Side-chain replacements in a nanobody against a DUF4864 protein

The target, a DUF4864 domain-containing protein from Cyanophyceae: MGEHFLSEPALVPNSAQSAERSLSAADLAAIQTVITQQITAFQADEAAMAFSFASPEIQARFQTADQFMDMVRSEYPSVYRPQSVNFEAVEIVQGSPVQAVTLLGPAGQWVTAFYQMERQADDTWRIAGCILIPLPGETI

The starting nanobody (VHH): EVQLVESGGGQVETGGSLRLSCQASGSILSFYLVAWFRQRPGKEREFVATITIGRGSTTYGSSVKGRFTISRDNAKSTVYLQMNSLKPEDTAVYYCYAGWAFDKSWGQGTQVTVSS

In silico complex, binder last:
């Protein structure tokens, strides 16, 4: 009974509409916001904040924010310390949005980060993965 | 662990063509993307082409755009690299790469040699 009559602010009509795997403009903006906030947390070395944007599965895999941050520092230097961040297109892959982001890395290298995004039960977004491809014509 | 096996390398004359294949040990539907990289003699490994498994969106390195075409056959768990108008500077070991989440897998590589 309470669910039908609660004025709960957590209701997001677009989450039910995403059953067709399309994203609203609000979803796209929220995805970009989450990615921007995590990058900002990396730049401030706020491990707990950066880790909070990771999906529950990623959090369970790395267990602590410090372990996650260590992985990011070693494997994702262009995400840890980008000189520029440019959002590109979003593509639905296996039911999940993937946001492409062109990054200028700390050594002046261009990479494209493919952020795998996961919608949560409360209609917030978390990062379930990130894959870096050097583009265009770059080396690893 | 997913294994990737490249094939189709060999020797070809300048201007020739080769088609590389990358076959995954499981379904490639578990990957977000598959890519080709190459390592030319004395050089670091460099990006060649990538394809997303879902929509099939492709991106190419500037040195190969217009000459190379990446494609996939999801039912066969295979990604292809069609290499046309080959040049001696395309001589390299070509590696298949698959990425998902925070994980990645590399193939063993296949040698491509383009003679003058």
């Amino acid at each position: 009974m309470g669910e039908h009559f609660l004025s709960e602010p957590a209701l997001v009509p677009n989450s039910a509409q995403s059953a067709e795997r399309s994203l609203s403009a609000a979803d796209l903006a929220a995805i970009q916001t989450v990615i921007t906030q995590q990058i900002t947390a990396f730049q401030a070395d706020e491990a707990a904040m950066a880790f909070s944007f990771a999906s529950p599965e990623i959090q369970a895999r790395f267990q602590t924010a410090d372990q996650f941050m260590d992985m990011v520092r070693s494997e994702y230097p262009s995400v840890y310390r980008p000189q520029s961040v440019n959002f590109e297109a979003v593509e639905i892959v296996q039911g999940s949005p993937v946001q492409a982001v062109t990054l200028l890395g700390p050594a002046g290298q261009w990479v494209t980060a493919f952020y795998q995004m996961e919608r949560q039960a409360d209609d917030t977004w978390r990062i379930a993965g990130c894959i870096l491809i050097p583009l265009p014509g770059e080396t690893i | 662990e997913v294994q990737l096996v490249e094939s189709g390398g060999g020797q070809v004359e300048t201007g020739g063509s080769l088609r590389l294949s990358c076959q995954a040990s499981g379904s490639i539907l578990s990957f977000y993307l598959v890519a080709w990289f190459r390592q030319r003699p004395g050089k670091e490994r460099e990006f060649v082409a990538t394809i997303t498994i879902g929509r099939g969106s492709t991106t190419y390195g500037s040195s190969v755009k217009g000459r190379f075409t990446i494609s996939r056959d999801n039912a066969k768990s295979t990604v292809y690299l069609q290499m046309n108008s080959l040049k001696p500077e395309d001589t390299a070991v070509y590696y298949c790469y698959a990425g998902w989440a925070f994980d990645k897998s590399w193939g063993q590589g296949t040698q491509v040699t383009v003679s003058s």

The site centers on a hydrophobic stretch of target strands, including V93, V98, F114, I131 and I133, with E91 at one edge and helical residues such as I58 and R61 at the other. The nanobody covers the strands with Y32 and L33 of CDR1, Y97 of CDR3, and framework residues F37 and F47. CDR2 meets target E91, while CDR3 hydrogen-bonds to the backbone of target C130 and reaches the helices. Residues are numbered sequentially along each chain, not by an antibody scheme.

All structures and binding effects here are computed estimates that no experiment has tested. Each design is compared with its parent, the best sequence up to that point.

Design 1. R55I+S57Y ranks lower than the starting nanobody. In the parent, both CDR2 residues engage target E91, R55 by lying against it and S57 through a hydrogen bond. I55 only grazes the glutamate, and Y57 finds no lasting contact. Removing a positive charge and a hydrogen bond beside an acidic residue is a plausible cost, though the two effects cannot be separated.

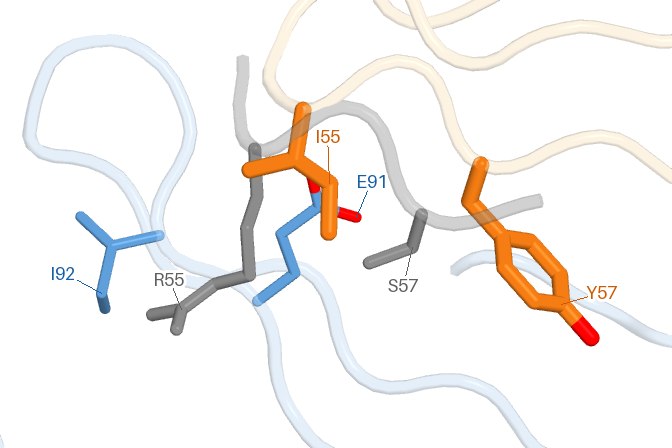
R55I+S57Y near target E91 and I92, with old side chains in gray, new ones in orange and target residues in blue. The close-ups each come from a single predicted structure, whose polar contacts are dashed; the text follows the consensus of the predictions, so the two can differ.

Design 2. With Y32D+A101H, predicted binding is reduced. The parent's Y32 covers target V93, V98, F114 and I131, while the backbone of A101 in CDR3 hydrogen-bonds to target Q116 and C130. The variant cannot be placed reliably, so its contacts are unknown. A charged aspartate would probably suit that nonpolar patch poorly, but histidine may also contribute.

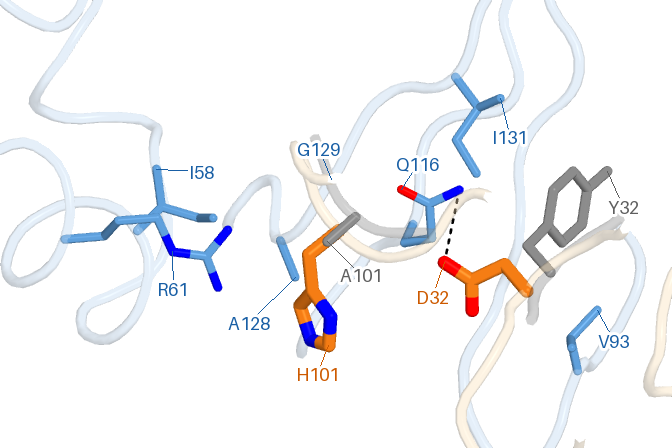
Y32D+A101H with target I58, R61, V93, Q116, A128, G129 and I131.

Design 3. L33I+W100S ranks worse. In the parent, L33 rests on target F114, I131 and I133, and W100 in CDR3 just brushes target Q116 and I131. No dependable binding geometry emerges for the variant. Isoleucine keeps the hydrophobic character, whereas serine removes a large ring that might support the loop, but neither can be singled out.

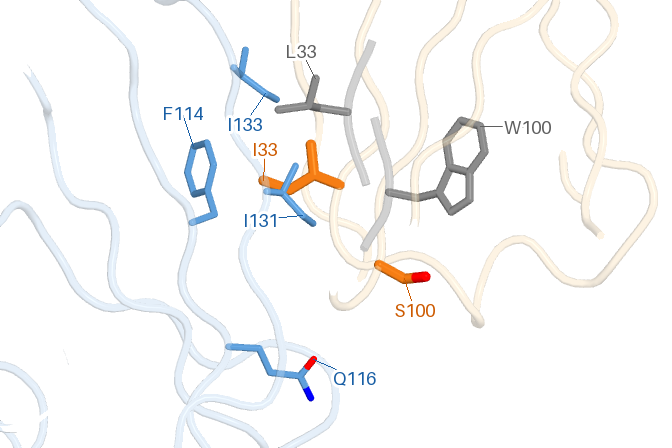
L33I+W100S with target F114, Q116, I131 and I133.

Design 4. A101H alone is predicted to destabilize the complex. The backbone hydrogen bonds from A101 to target Q116 and C130 disappear, and histidine makes only glancing contact with target E57, I58, R61, Q116, A128 and G129. Its rigid, polar ring seems to fit poorly between helix and strand. This replacement could therefore explain at least part of the result in design 2.

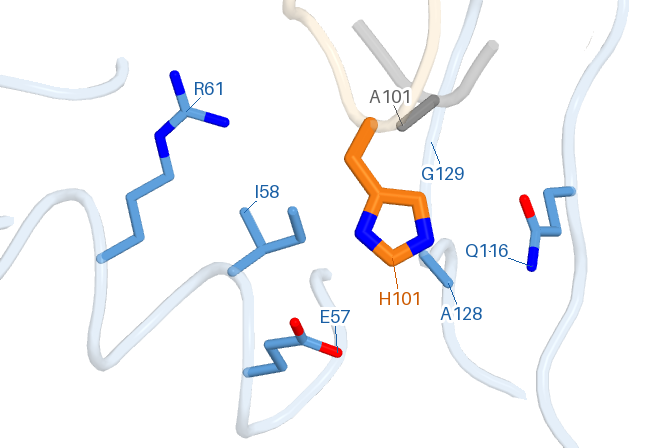
A101H among target E57, I58, R61, Q116, A128 and G129.

Design 5. Y32F leaves predicted binding essentially unchanged, and the parent is kept. Of the patch that tyrosine covers, phenylalanine retains only target I131, and the hydrogen bond from binder A101 to target Q116 is also lost. That these losses cost so little suggests that neither the tyrosine hydroxyl nor its broad coverage is essential.

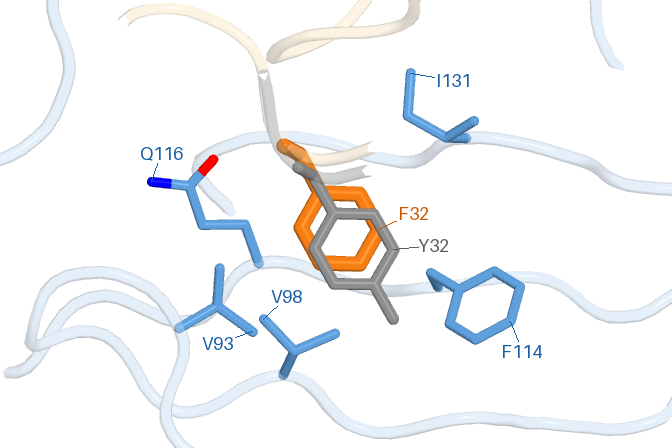
Y32F beside target V93, V98, F114, Q116 and I131.

Design 6. L33Q+K104R ranks lower. The parent's L33 sits on target F114, I131 and I133, whereas K104 in CDR3 only skims target E75. The modeled placement of the variant is too uncertain to interpret. Arginine preserves the charge, so the polar glutamine on a hydrophobic surface is the likelier cause, although it is not tested alone.

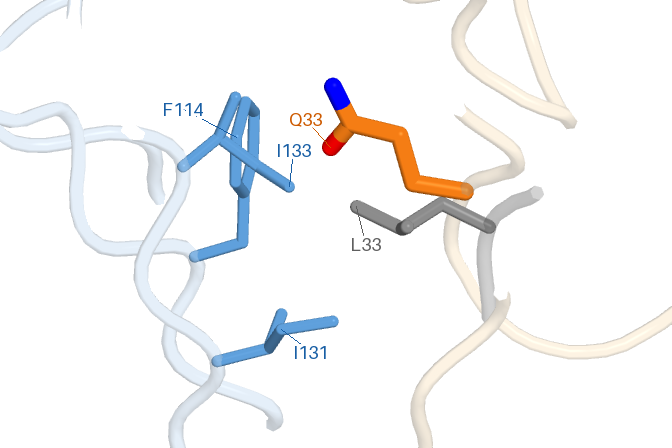
L33Q with target F114, I131 and I133.

Design 7. F31Y+A101V ranks far worse. Before the change, F31 in CDR1 hardly reaches target Q94, and A101 makes its backbone bonds to target Q116 and C130. Afterward there is no trustworthy arrangement to inspect. Valine branches right next to the backbone and might hinder those bonds, but an effect of the added hydroxyl at position 31 cannot be excluded.

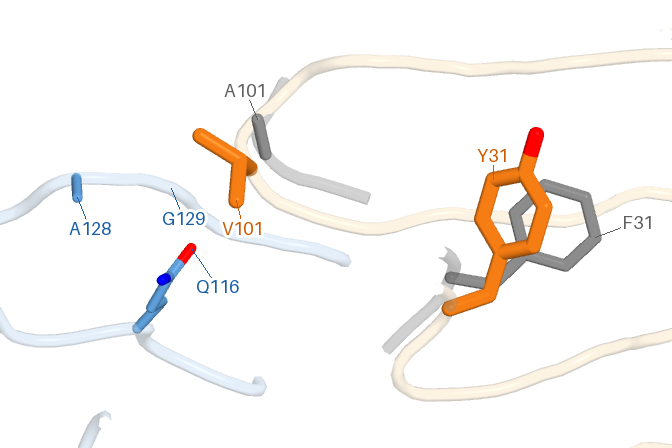
F31Y+A101V with target Q116, A128 and G129.

Design 8. W100L+F102I improves predicted binding and becomes the parent. Leucine, like the tryptophan it replaces, only brushes target Q116 and I131. The visible change is at CDR3 position 102, where phenylalanine contacts target I58, F68, M71, Y76 and the stretch from I127 to C130, while isoleucine settles against I58, R61 and F62. A compact aliphatic group may fit this helical surface more comfortably, although the gain belongs to the pair.

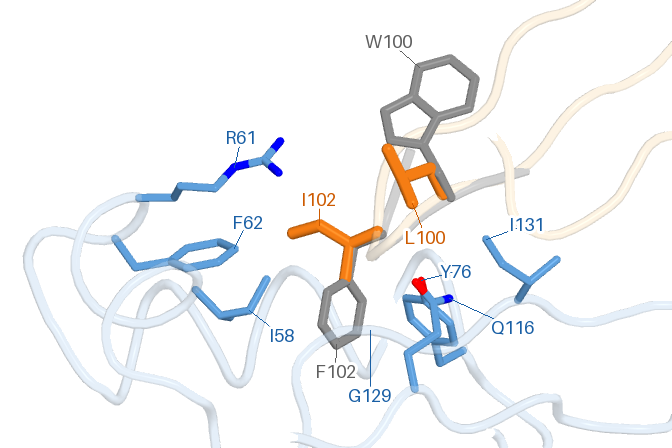
W100L+F102I with target I58, R61, F62, Y76, Q116, G129 and I131.

Design 9. Y32N+Y97L sharply reduces predicted binding. In the new parent, Y32 lies on target V93, V98 and F114, and Y97 on target I131 and I133. The variant has no well-defined position on the target. Removing both rings may leave too much of the hydrophobic strands uncovered, but the share due to each is unknown.

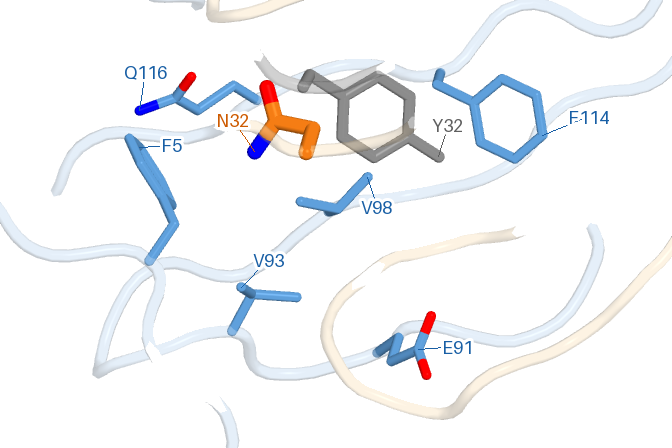
Y32N with target F5, E91, V93, V98, F114 and Q116.

Design 10. Y32T ranks higher and is carried forward. Threonine keeps only the contact with target V98, giving up V93 and F114, and binder A101 loses its hydrogen bond to target Q116. The contacts do not explain the gain. Still, this single replacement shows that the modeled complex needs no ring at position 32, which casts more suspicion on Y97L in design 9.

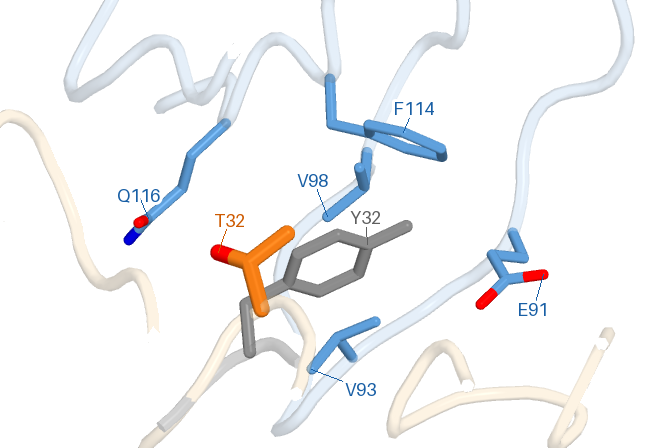
Y32T beside target E91, V93, V98, F114 and Q116.

Design 11. T32F+G54P is predicted to destabilize the complex strongly. Phenylalanine extends the contact at target V98 to E91, V93 and F114, and binder L100 gains contact with target Q116. In CDR2, proline touches target E91 and V93 but loses the backbone hydrogen bond that glycine makes to E91. Binder T52 also lets go of E91, and L33 of target I131. Proline lacks an amide hydrogen and restricts the backbone, so it may distort CDR2, while the ring may undo the benefit of threonine.

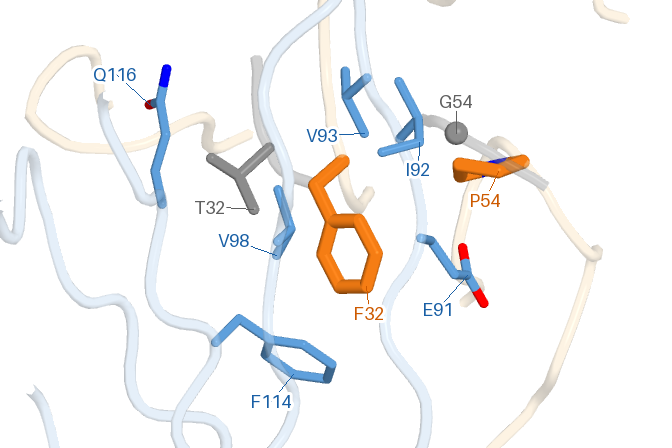
T32F+G54P with target E91, I92, V93, V98, F114 and Q116.

Design 12. L100W+A101M ranks far better and becomes the parent. The restored tryptophan only grazes target I131. Methionine keeps alanine's backbone bond to target C130 and adds side-chain contact with E57 and I58 on the helix. Binder F47 and T59 regain target L135, while L29 loses its backbone bond to target Q94. A flexible, unbranched side chain can plausibly reach the helix without disturbing the backbone pairing, as histidine apparently cannot, though tryptophan may share the credit.

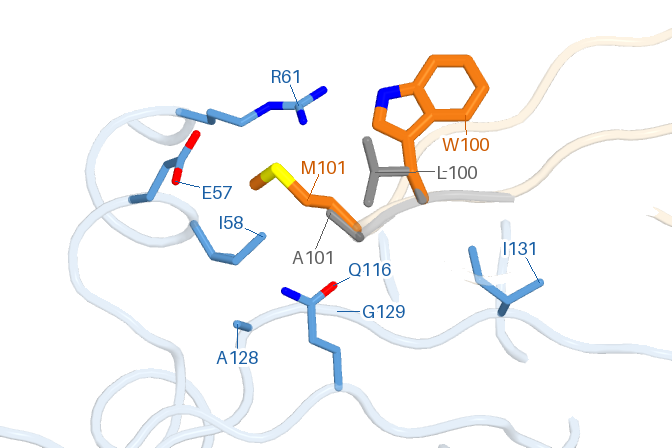
L100W+A101M with target E57, I58, R61, Q116, A128, G129 and I131.

Design 13. M101I+D103Y ranks far lower. Isoleucine touches target I58, G129 and C130, but its backbone now bonds to Y76 instead of C130. Tyrosine lies against target R61 and hydrogen-bonds to it, replacing the salt bridge made by D103. Elsewhere, binder L29, T32 and F37 gain contacts with target Q94, Q116 and I140, respectively, while F47 and T59 leave L135. The binder appears to shift, and the new contacts presumably fail to make up for the lost backbone pairing and salt bridge.

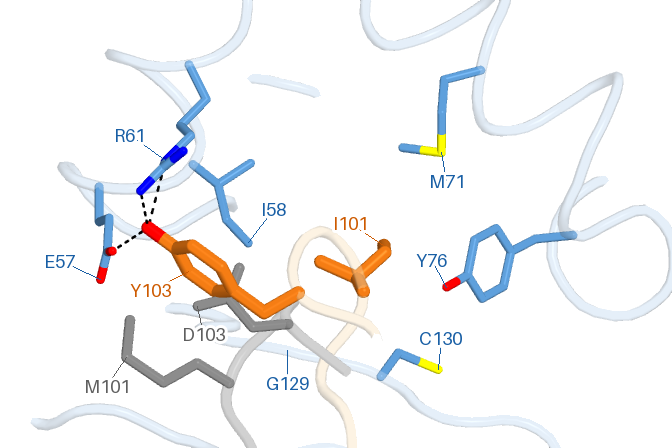
M101I+D103Y, with the old binder laid onto the new pose, near target E57, I58, R61, M71, Y76, G129 and C130.

Design 14. Predicted binding is reduced by G54L. The parent's glycine lightly touches target E91, I92 and V93. Leucine makes firmer contact with V93, but binder R55 loses its backbone bond to E91, and F47 and T59 lose target L135. Together with design 11, this suggests that CDR2 benefits from the small size or flexibility of glycine here.

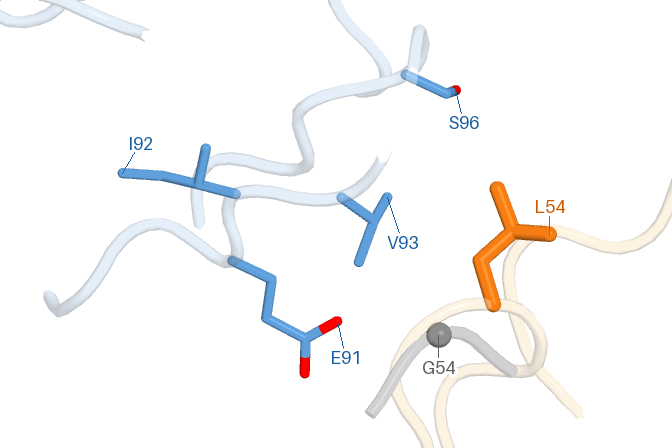
G54L beside target E91, I92, V93 and S96.

Design 15. L33V+I53V ranks about level with the parent, which is retained. Valine at 33 touches the same target residues as leucine, F114, I131 and I133. In CDR2, V53 rests on target V93, where isoleucine only skims V93 and Q94. Binder T50 gains target I133, T59 moves from L135 to P136, and F47 loses L135. These conservative replacements appear to redistribute contacts without net benefit.

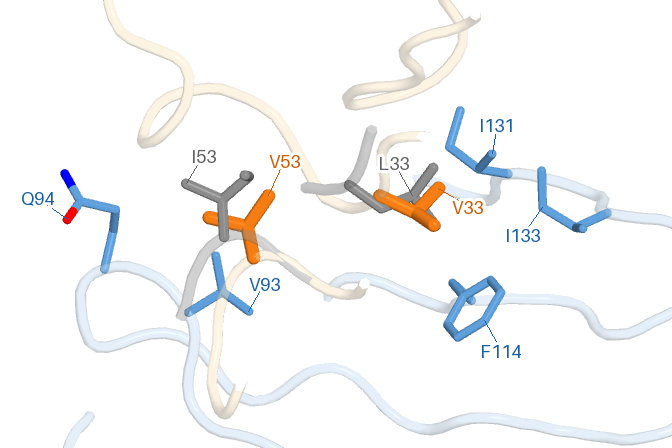
L33V+I53V with target V93, Q94, F114, I131 and I133.

Design 16. L29W+T52K ranks worse. Tryptophan in CDR1 keeps leucine's contact with target Q94 and adds a backbone bond to it. Lysine in CDR2 exchanges threonine's hydrogen bond to target E91 for a salt bridge and also reaches V93 and F114. Binder F31 and T32 gain hydrogen bonds to target Q94 and Q116, respectively. However, T32 leaves target V98, F47 leaves L135, and R55 loses its backbone bond to E91. The larger side chains may displace their neighbors, outweighing an attractive charge pair.

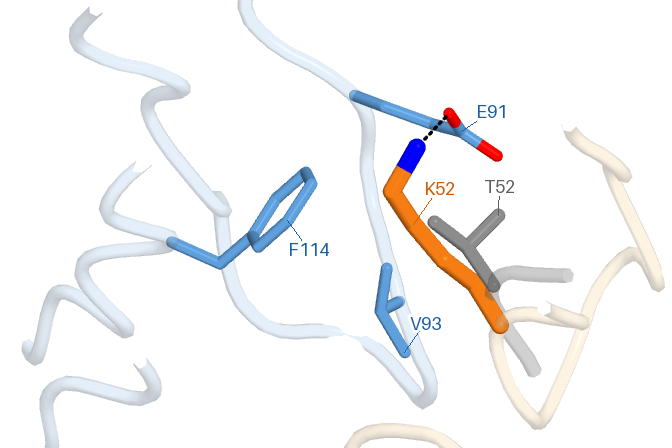
T52K with target E91, V93 and F114.

Design 12 is the best overall. It carries Y32T+A101M+F102I, with position 100 back to tryptophan, ranks far better than the start, and has a confidently predicted interface.

Its sequence: EVQLVESGGGQVETGGSLRLSCQASGSILSFTLVAWFRQRPGKEREFVATITIGRGSTTYGSSVKGRFTISRDNAKSTVYLQMNSLKPEDTAVYYCYAGWMIDKSWGQGTQVTVSS

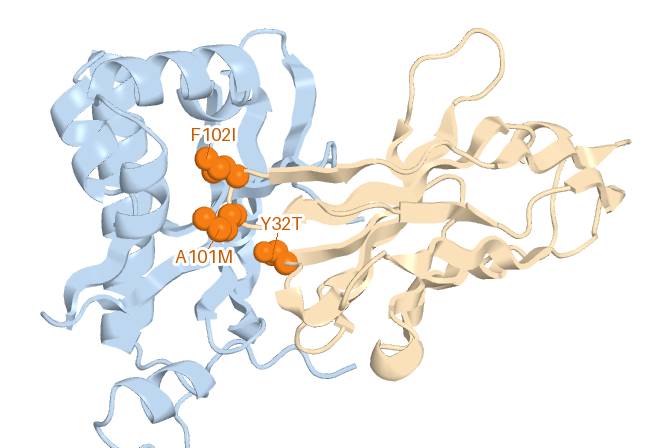
The whole final complex, with the target in pale blue, the binder in pale orange and side chains that differ from the start as orange spheres.

The predictions favor a binder that covers the target's hydrophobic strands and holds both edges of the site. Target F114, I131 and I133 suit an aliphatic residue at binder position 33, with Y97, F37 and F47 continuing the cover toward L135. At position 32, threonine against target V98 is preferred to tyrosine. In CDR3, the favored arrangement has a flexible M101 reaching target E57 and I58 while its backbone pairs with C130, a compact I102 against I58, R61 and F62, and salt bridges from D103 to target R61 and K104 to target E75. At the other edge, target E91 is best met by binder T52, R55 and S57, with glycine kept at 54.

The predictions argue against histidine at 101 and leucine at 54. More tentatively, since these come from paired replacements, they disfavor valine or isoleucine at 101, proline at 54, glutamine at 33, aspartate or asparagine at 32, and giving up Y97 or D103. Extra contacts are best avoided when they come at the expense of the hydrogen bonds to target C130 and E91.